Student: My starting design is an 87-residue minibinder: QRLLELYEKIKKEYEKFAKLFERAEIKTPEDLERFAKRYGLRKIYEDGEVLYTFRRGDTVYTLVYDEDKDEWEPTVSLLSPEELENQ

Its target is PTS sugar transporter subunit IIB, from the Terrabacteria group: MMNIVLACQYGASTDLLAVKMQEAAKRLQLDAVINAYSFTRLEQVVDAADLVLLGPQIRFKKKTLQEQFKDRNVEIMVVNTVDYGMLNGEKVLLDAIAEIQKKENRNSH

Predicted structure:
Amino acid sequence: MMNIVLACQYGASTDLLAVKMQEAAKRLQLDAVINAYSFTRLEQVVDAADLVLLGPQIRFKKKTLQEQFKDRNVEIMVVNTVDYGMLNGEKVLLDAIAEIQKKENRNSH
Amino acid sequence: QRLLELYEKIKKEYEKFAKLFERAEIKTPEDLERFAKRYGLRKIYEDGEVLYTFRRGDTVYTLVYDEDKDEWEPTVSLLSPEELENQ
């Protein structure tokens, strides 16, 4: 089971995107769980996450969070801005899974 | 049903804002500042990064810089009822 955390600045949009991603996971029979949190609660949930998705409005925090969490078993990724705006949960989900697979490939050496 | 209305609202507002920004054909920093002034976007500095944002009711319009594409991109977000109460 892949545990994906979606962290954005604005709660209603975050919840809507998470719902669309979860609907896509069910439709595609993918073993993924998506949970949405405000950015300020991220530290409390990051240890259970395989991937953290950042909303585009907080893209600038990606490098800081990567450094902060580099000793944790988690990847950090920014949601594509068009996909965020159109609430394209399937595309966001598939891109998230691909990023998790890159982590697995790096660990296979 | 209520969730469908919210989905349609955010997509509609995003398409409108994105079309306005696309038609502005931003090529220089001066073009961006002119667009921001025309549409009431406020320049905000967060952790040394620049954002342009405007809020109307529960809807937030933001221009964000994507370093990978070297482009400014439009976004639209909705505030939760809790966020509206804490303003």

How does the binder sit?

Tutor: Every structure and binding outcome here comes from computation rather than experiment. The binder's first helix lies against target L16, K20 and G85 to L87. Its strands cover target Y10, P56, Q57, T81 and Y84, while acidic side chains gather around target R59, F60 and K61. Each design modifies the best one so far, the parent sequence.

Student: Binder K11 touches target M86, and T75 touches target P56 and hydrogen-bonds to Q57. Is it true that K11E with T75P would leave binding unaffected?

Tutor: No, predicted binding drops sharply. No reliable bound arrangement emerges. Proline may disrupt the fourth strand by removing a backbone hydrogen-bond donor, but K11E could also contribute.

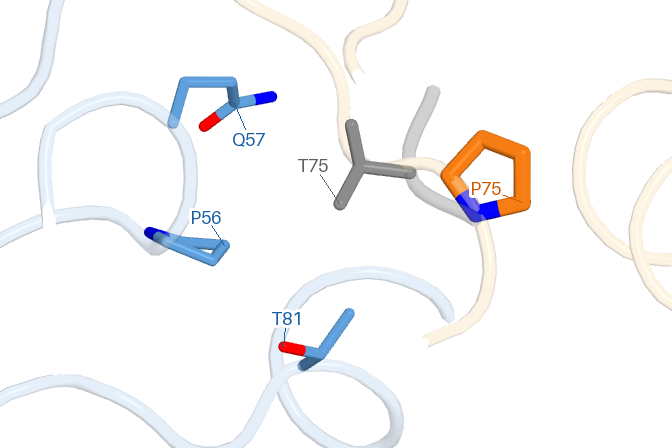
T75P overlaid on the parent's pose near target P56, Q57 and T81, with the old side chain gray, the new orange and target residues blue. Each close-up shows one of several predicted models, with close polar atoms joined by dashes; the text goes by what most predictions agree on, which may be fewer bonds.

Student: Binder E73 hydrogen-bonds to target T81. Does E73K bring about stronger binding?

Tutor: No, modelled binding weakens. Lysine still touches that threonine but loses the hydrogen bond, and binder D66 stops packing against target R59. An acceptor probably suits this spot.

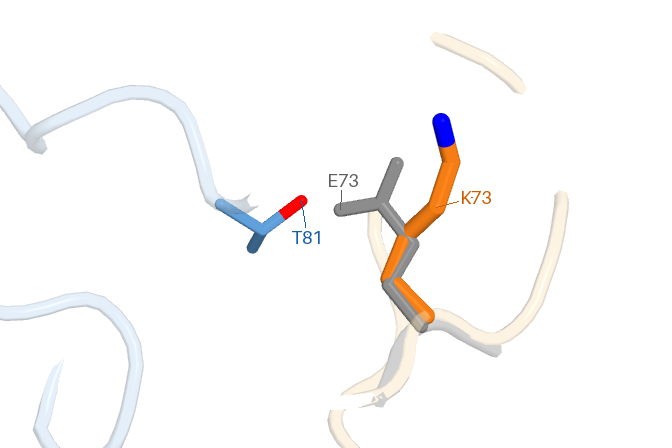
E73K beside target T81.

Student: Binder E49, in the second strand, rests against target F60. Would ordering E49D give me a better binder?

Tutor: No, a roughly equivalent one is predicted, so the parent stays. Aspartate keeps that contact and adds a salt bridge to target R59. Losses elsewhere, including binder D47's bridge to target K61, may offset the gains.

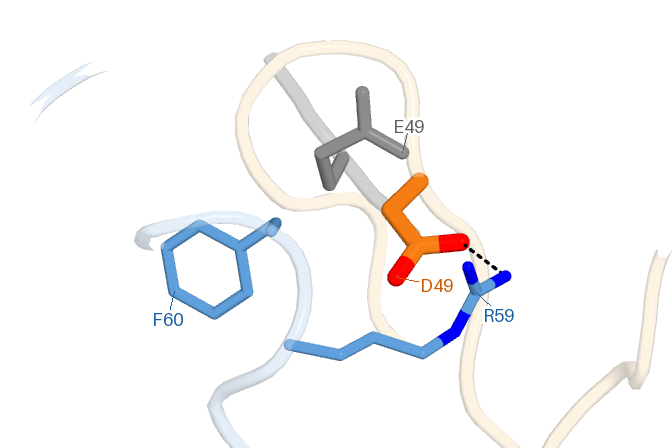
E49D beside target R59 and F60.

Student: In the first helix, L3 grazes target L16 and L6 packs against it. Does L3V with L6F retain, exceed or fall short of the parent's binding?

Tutor: It retains about the same predicted binding, and neither change is kept. Both residues meet the target leucine much as before, suggesting some tolerance for different hydrophobic shapes.

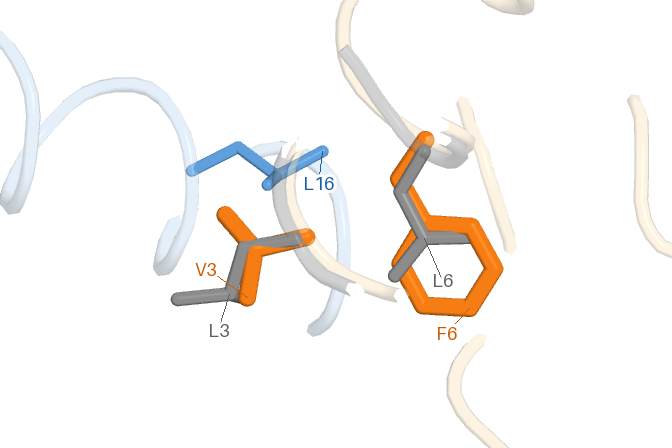
L3V and L6F beside target L16.

Student: Binder Y7 lies against target K20 and L87, while P74 grazes target T81. Does Y7L with P74T reduce affinity?

Tutor: Yes, it reduces predicted affinity. Both positions keep their partners, so the contacts do not explain the decline.

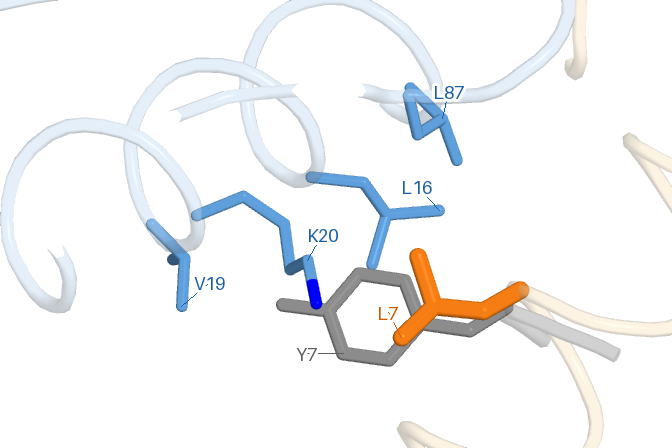
Y7L among target L16, V19, K20 and L87.

Student: Binder V64, in the third strand, touches target P56 and Q57. Suppose I say V64F would impair recognition. True?

Tutor: Not true; predicted recognition improves, and V64F enters the parent sequence. Phenylalanine keeps both contacts and reaches target R59 and T81, probably filling space that valine leaves empty. Binder T75 also gains contact with target Y84, and binder S80 with target G11.

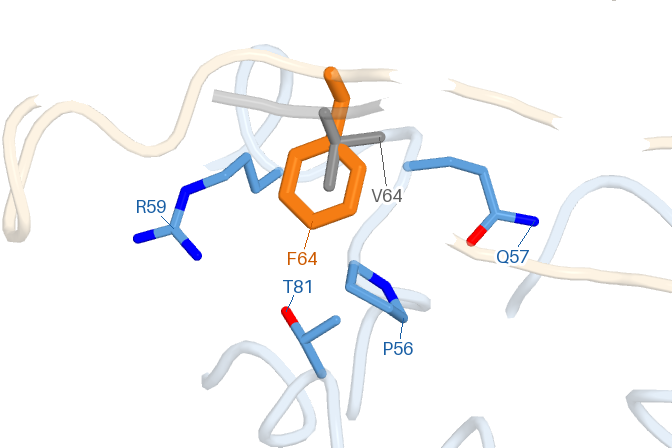
V64F among target P56, Q57, R59 and T81.

Student: Binder L6 touches target L16, and E46 touches target F60. Would L6F with E46K leave binding unaffected?

Tutor: No, computed binding falls steeply. F6 keeps its contact, but K46 only brushes target Q9 and F60. Since L6F is tolerated in an earlier pairing, suspicion falls on placing a positive charge near target R59 and K61.

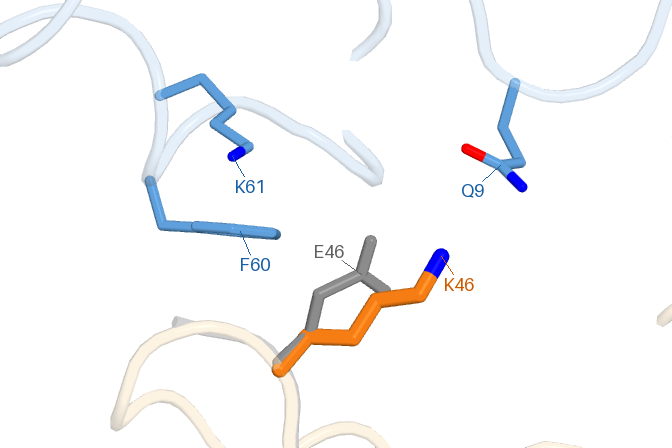
E46K near target Q9, F60 and K61.

Student: Binder Y65 grazes target R59, and D66 forms a salt bridge with it. Does Y65F with D66Q strengthen binding?

Tutor: No, predicted binding weakens greatly. F65 makes a backbone hydrogen bond to target R59, and Q66 hydrogen-bonds to target T81. Binder positions 66 and 68 both lose their bridges to the arginine, and a new one from binder E49 apparently cannot compensate. Neither change is tested alone.

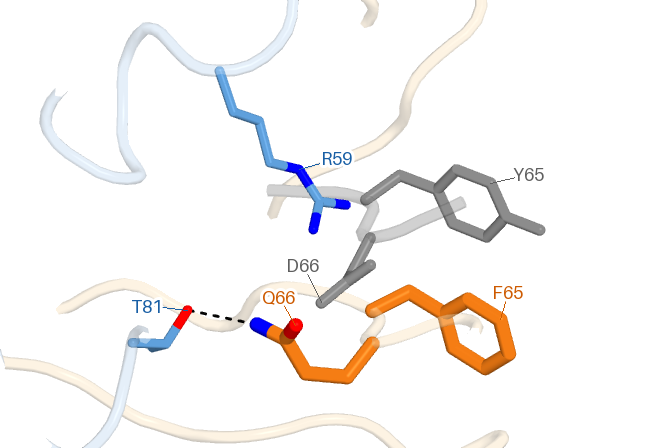
D66Q and Y65F near target R59 and T81.

Student: Binder S77, in the fourth strand, touches target Y10 and hydrogen-bonds to target Q57 and Y84. Would ordering S77T give me a better binder?

Tutor: No, a far worse one is predicted. Threonine keeps the other partners but loses the bond to target Y84, and binder T75 loses that tyrosine too. The extra methyl group probably crowds a snug polar site.

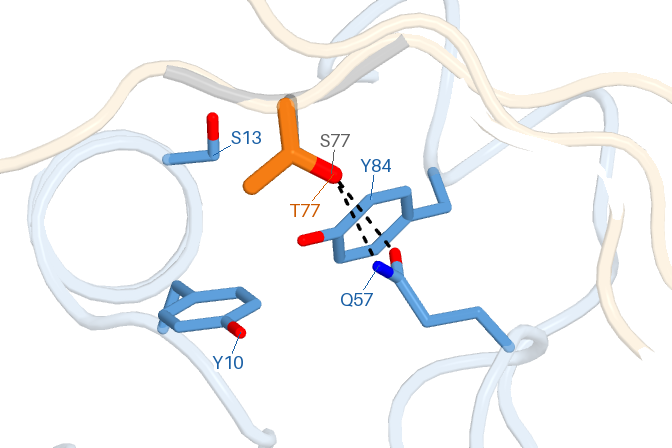
S77T among target Y10, S13, Q57 and Y84.

Student: Binder Y14 covers target G85 and M86, and E46 meets target F60. Does Y14I with E46R retain, exceed or fall short of the parent's binding?

Tutor: It falls far short in the predictions. Arginine still meets target F60, but isoleucine scarcely reaches its partners, and binder D47's bridge to target K61 disappears. Lost aromatic coverage and charge repulsion could both matter.

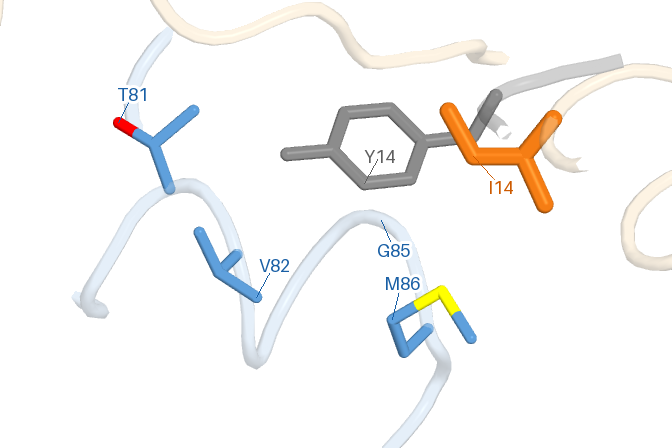
Y14I near target T81, V82, G85 and M86.

Student: Binder I44 has no consistent target contact, and loop residue L79 leans on target Y10. Does I44H with L79M reduce affinity?

Tutor: No, it raises predicted affinity, and both changes join the parent sequence. H44 still lacks a stable partner, and M79 meets the same tyrosine. Flexible methionine might fit the ring better, but the contacts do not reveal which change helps.

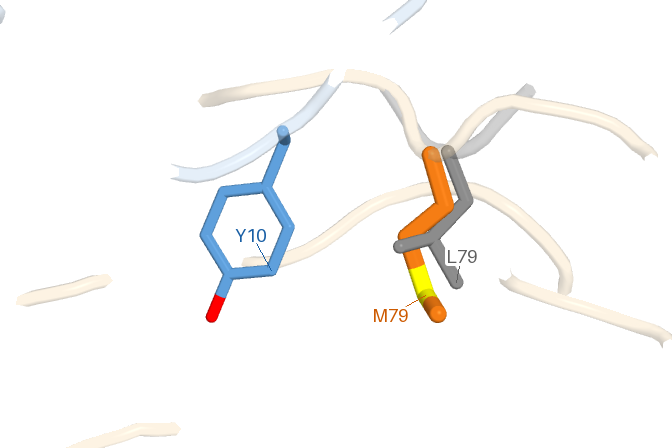
L79M beside target Y10.

Student: Binder K11 touches target M86, and T75 now touches target Y84. K11V with T75Y would impair recognition: true?

Tutor: True, modelled recognition is severely impaired. V11 reaches target M86 and L87, while Y75 contacts target P56, Q57 and Y84, hydrogen-bonding to the last. However, binder S77 loses its own bond to target Y84, and binder S80 leaves target G11. The bulky ring may displace more useful interactions than it adds.

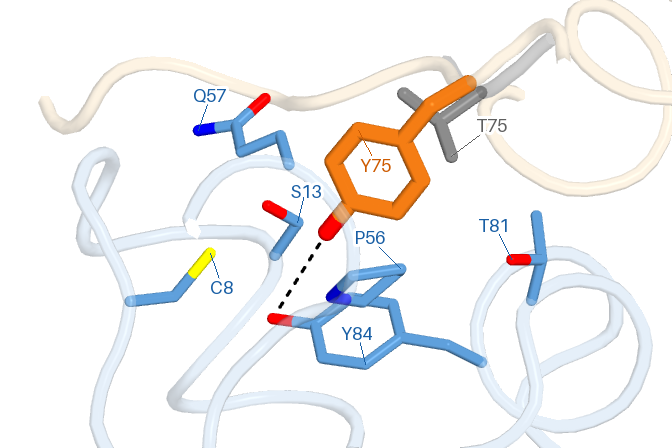
T75Y among target C8, S13, P56, Q57, T81 and Y84.

Student: Binder D47 touches target F60 and bridges to K61, while S77 bonds to target Q57 and Y84. Is it true that D47V with S77L would leave binding unaffected?

Tutor: No, expected binding drops heavily. Valine rests on target F60 and leucine on target Y10, Q57 and Y84, but the salt bridge and both hydrogen bonds vanish. Nonpolar contact seems a poor substitute, though the two effects cannot be separated.

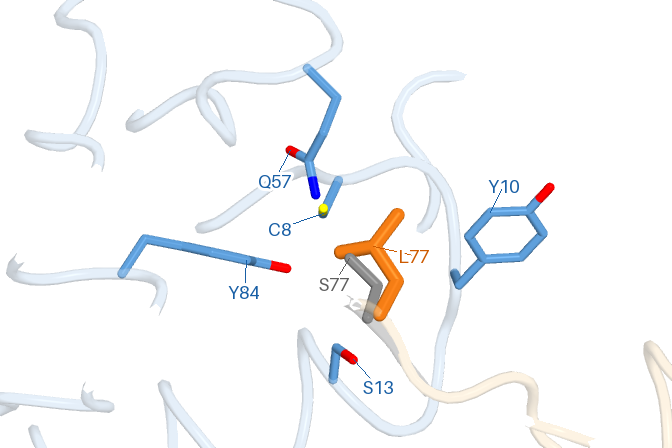
S77L among target C8, Y10, S13, Q57 and Y84.

Student: Binder K11 meets target M86, and L78 pairs its backbone with target A12 and S13. Does K11I with L78V bring about stronger binding?

Tutor: Yes, stronger binding is predicted, and both are carried forward. I11 adds target L87, while V78 keeps the backbone bonds and nestles against target A12. Binder I10 also reaches target S13. Better hydrophobic fit at either site could account for the gain.

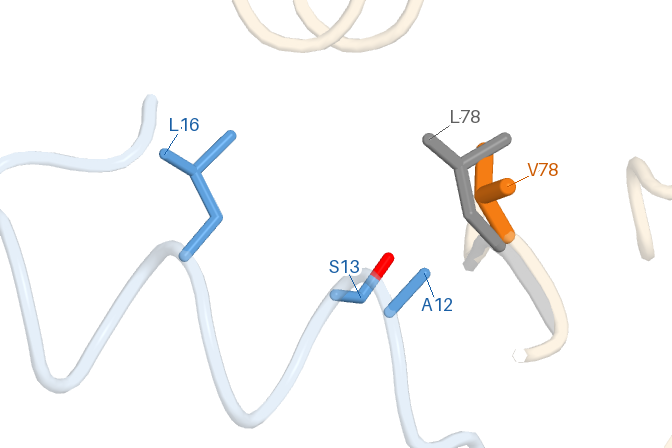
L78V near target A12, S13 and L16.

Student: Binder Y7 rests on target K20 and L87, and S77 still bonds to target Q57 and Y84. Would ordering Y7A with S77T give me a better binder?

Tutor: No, a much worse one, by prediction. Alanine hardly reaches the target, and threonine touches target Y10 and Y84 with neither hydrogen bond. That echoes S77T alone, and losing the helix's tyrosine may add to the cost.

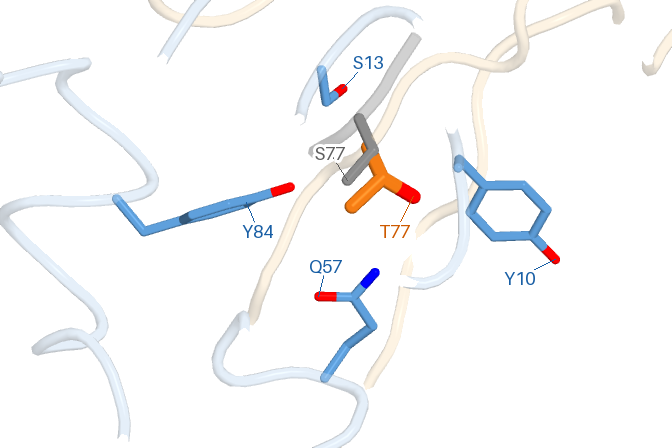
S77T beside target Y10, S13, Q57 and Y84.

Student: Binder V78 packs against target A12, and M79 against target Y10. Does reverting both, with V78L and M79L, retain, exceed or fall short of the parent's binding?

Tutor: Its computed binding falls short. The backbone bonds and tyrosine contact survive, but packing on target A12 goes, as does binder I10's contact with target S13. This suggests valine fits better, although methionine may contribute too.

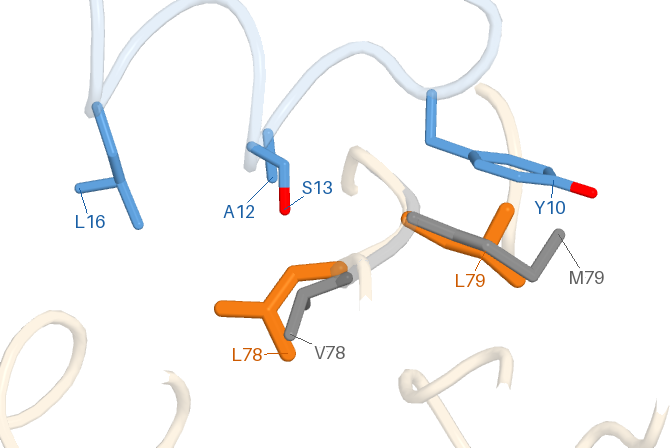
V78L and M79L near target Y10, A12, S13 and L16.

Student: Which design is best overall?

Tutor: The one carrying K11I, I44H, V64F, L78V and L79M, with a confidently modelled interface and far better predicted binding than the start: QRLLELYEKIIKEYEKFAKLFERAEIKTPEDLERFAKRYGLRKHYEDGEVLYTFRRGDTVYTLFYDEDKDEWEPTVSVMSPEELENQ

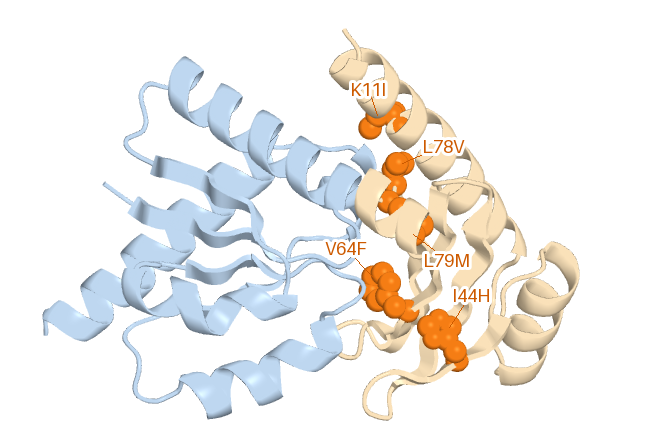
The final complex, with the target pale blue, the binder pale orange and side chains that differ from the start as orange spheres.

Student: What does this target want from a binder?

Tutor: The predictions favor hydrophobic packing added around intact polar contacts. The clearest gain is phenylalanine at binder position 64, spanning target P56, Q57, R59 and T81. Paired changes support isoleucine at 11 against target M86 and L87, valine at 78 with its backbone bonded to target A12 and S13, and methionine at 79 on target Y10. They also suggest keeping the binder's tyrosines at 7 and 14.

On the polar side, the predictions favor a small serine at binder 77 for target Q57 and Y84, glutamate at 73 for target T81, and acidic residues at 46, 47, 66 and 68 around target R59 to K61. They disfavor enlarging binder S77 or reversing E73's charge. With less certainty, because the changes come in pairs, they also disfavor proline or tyrosine at 75, positive charge at 46, and neutralizing 47 or 66.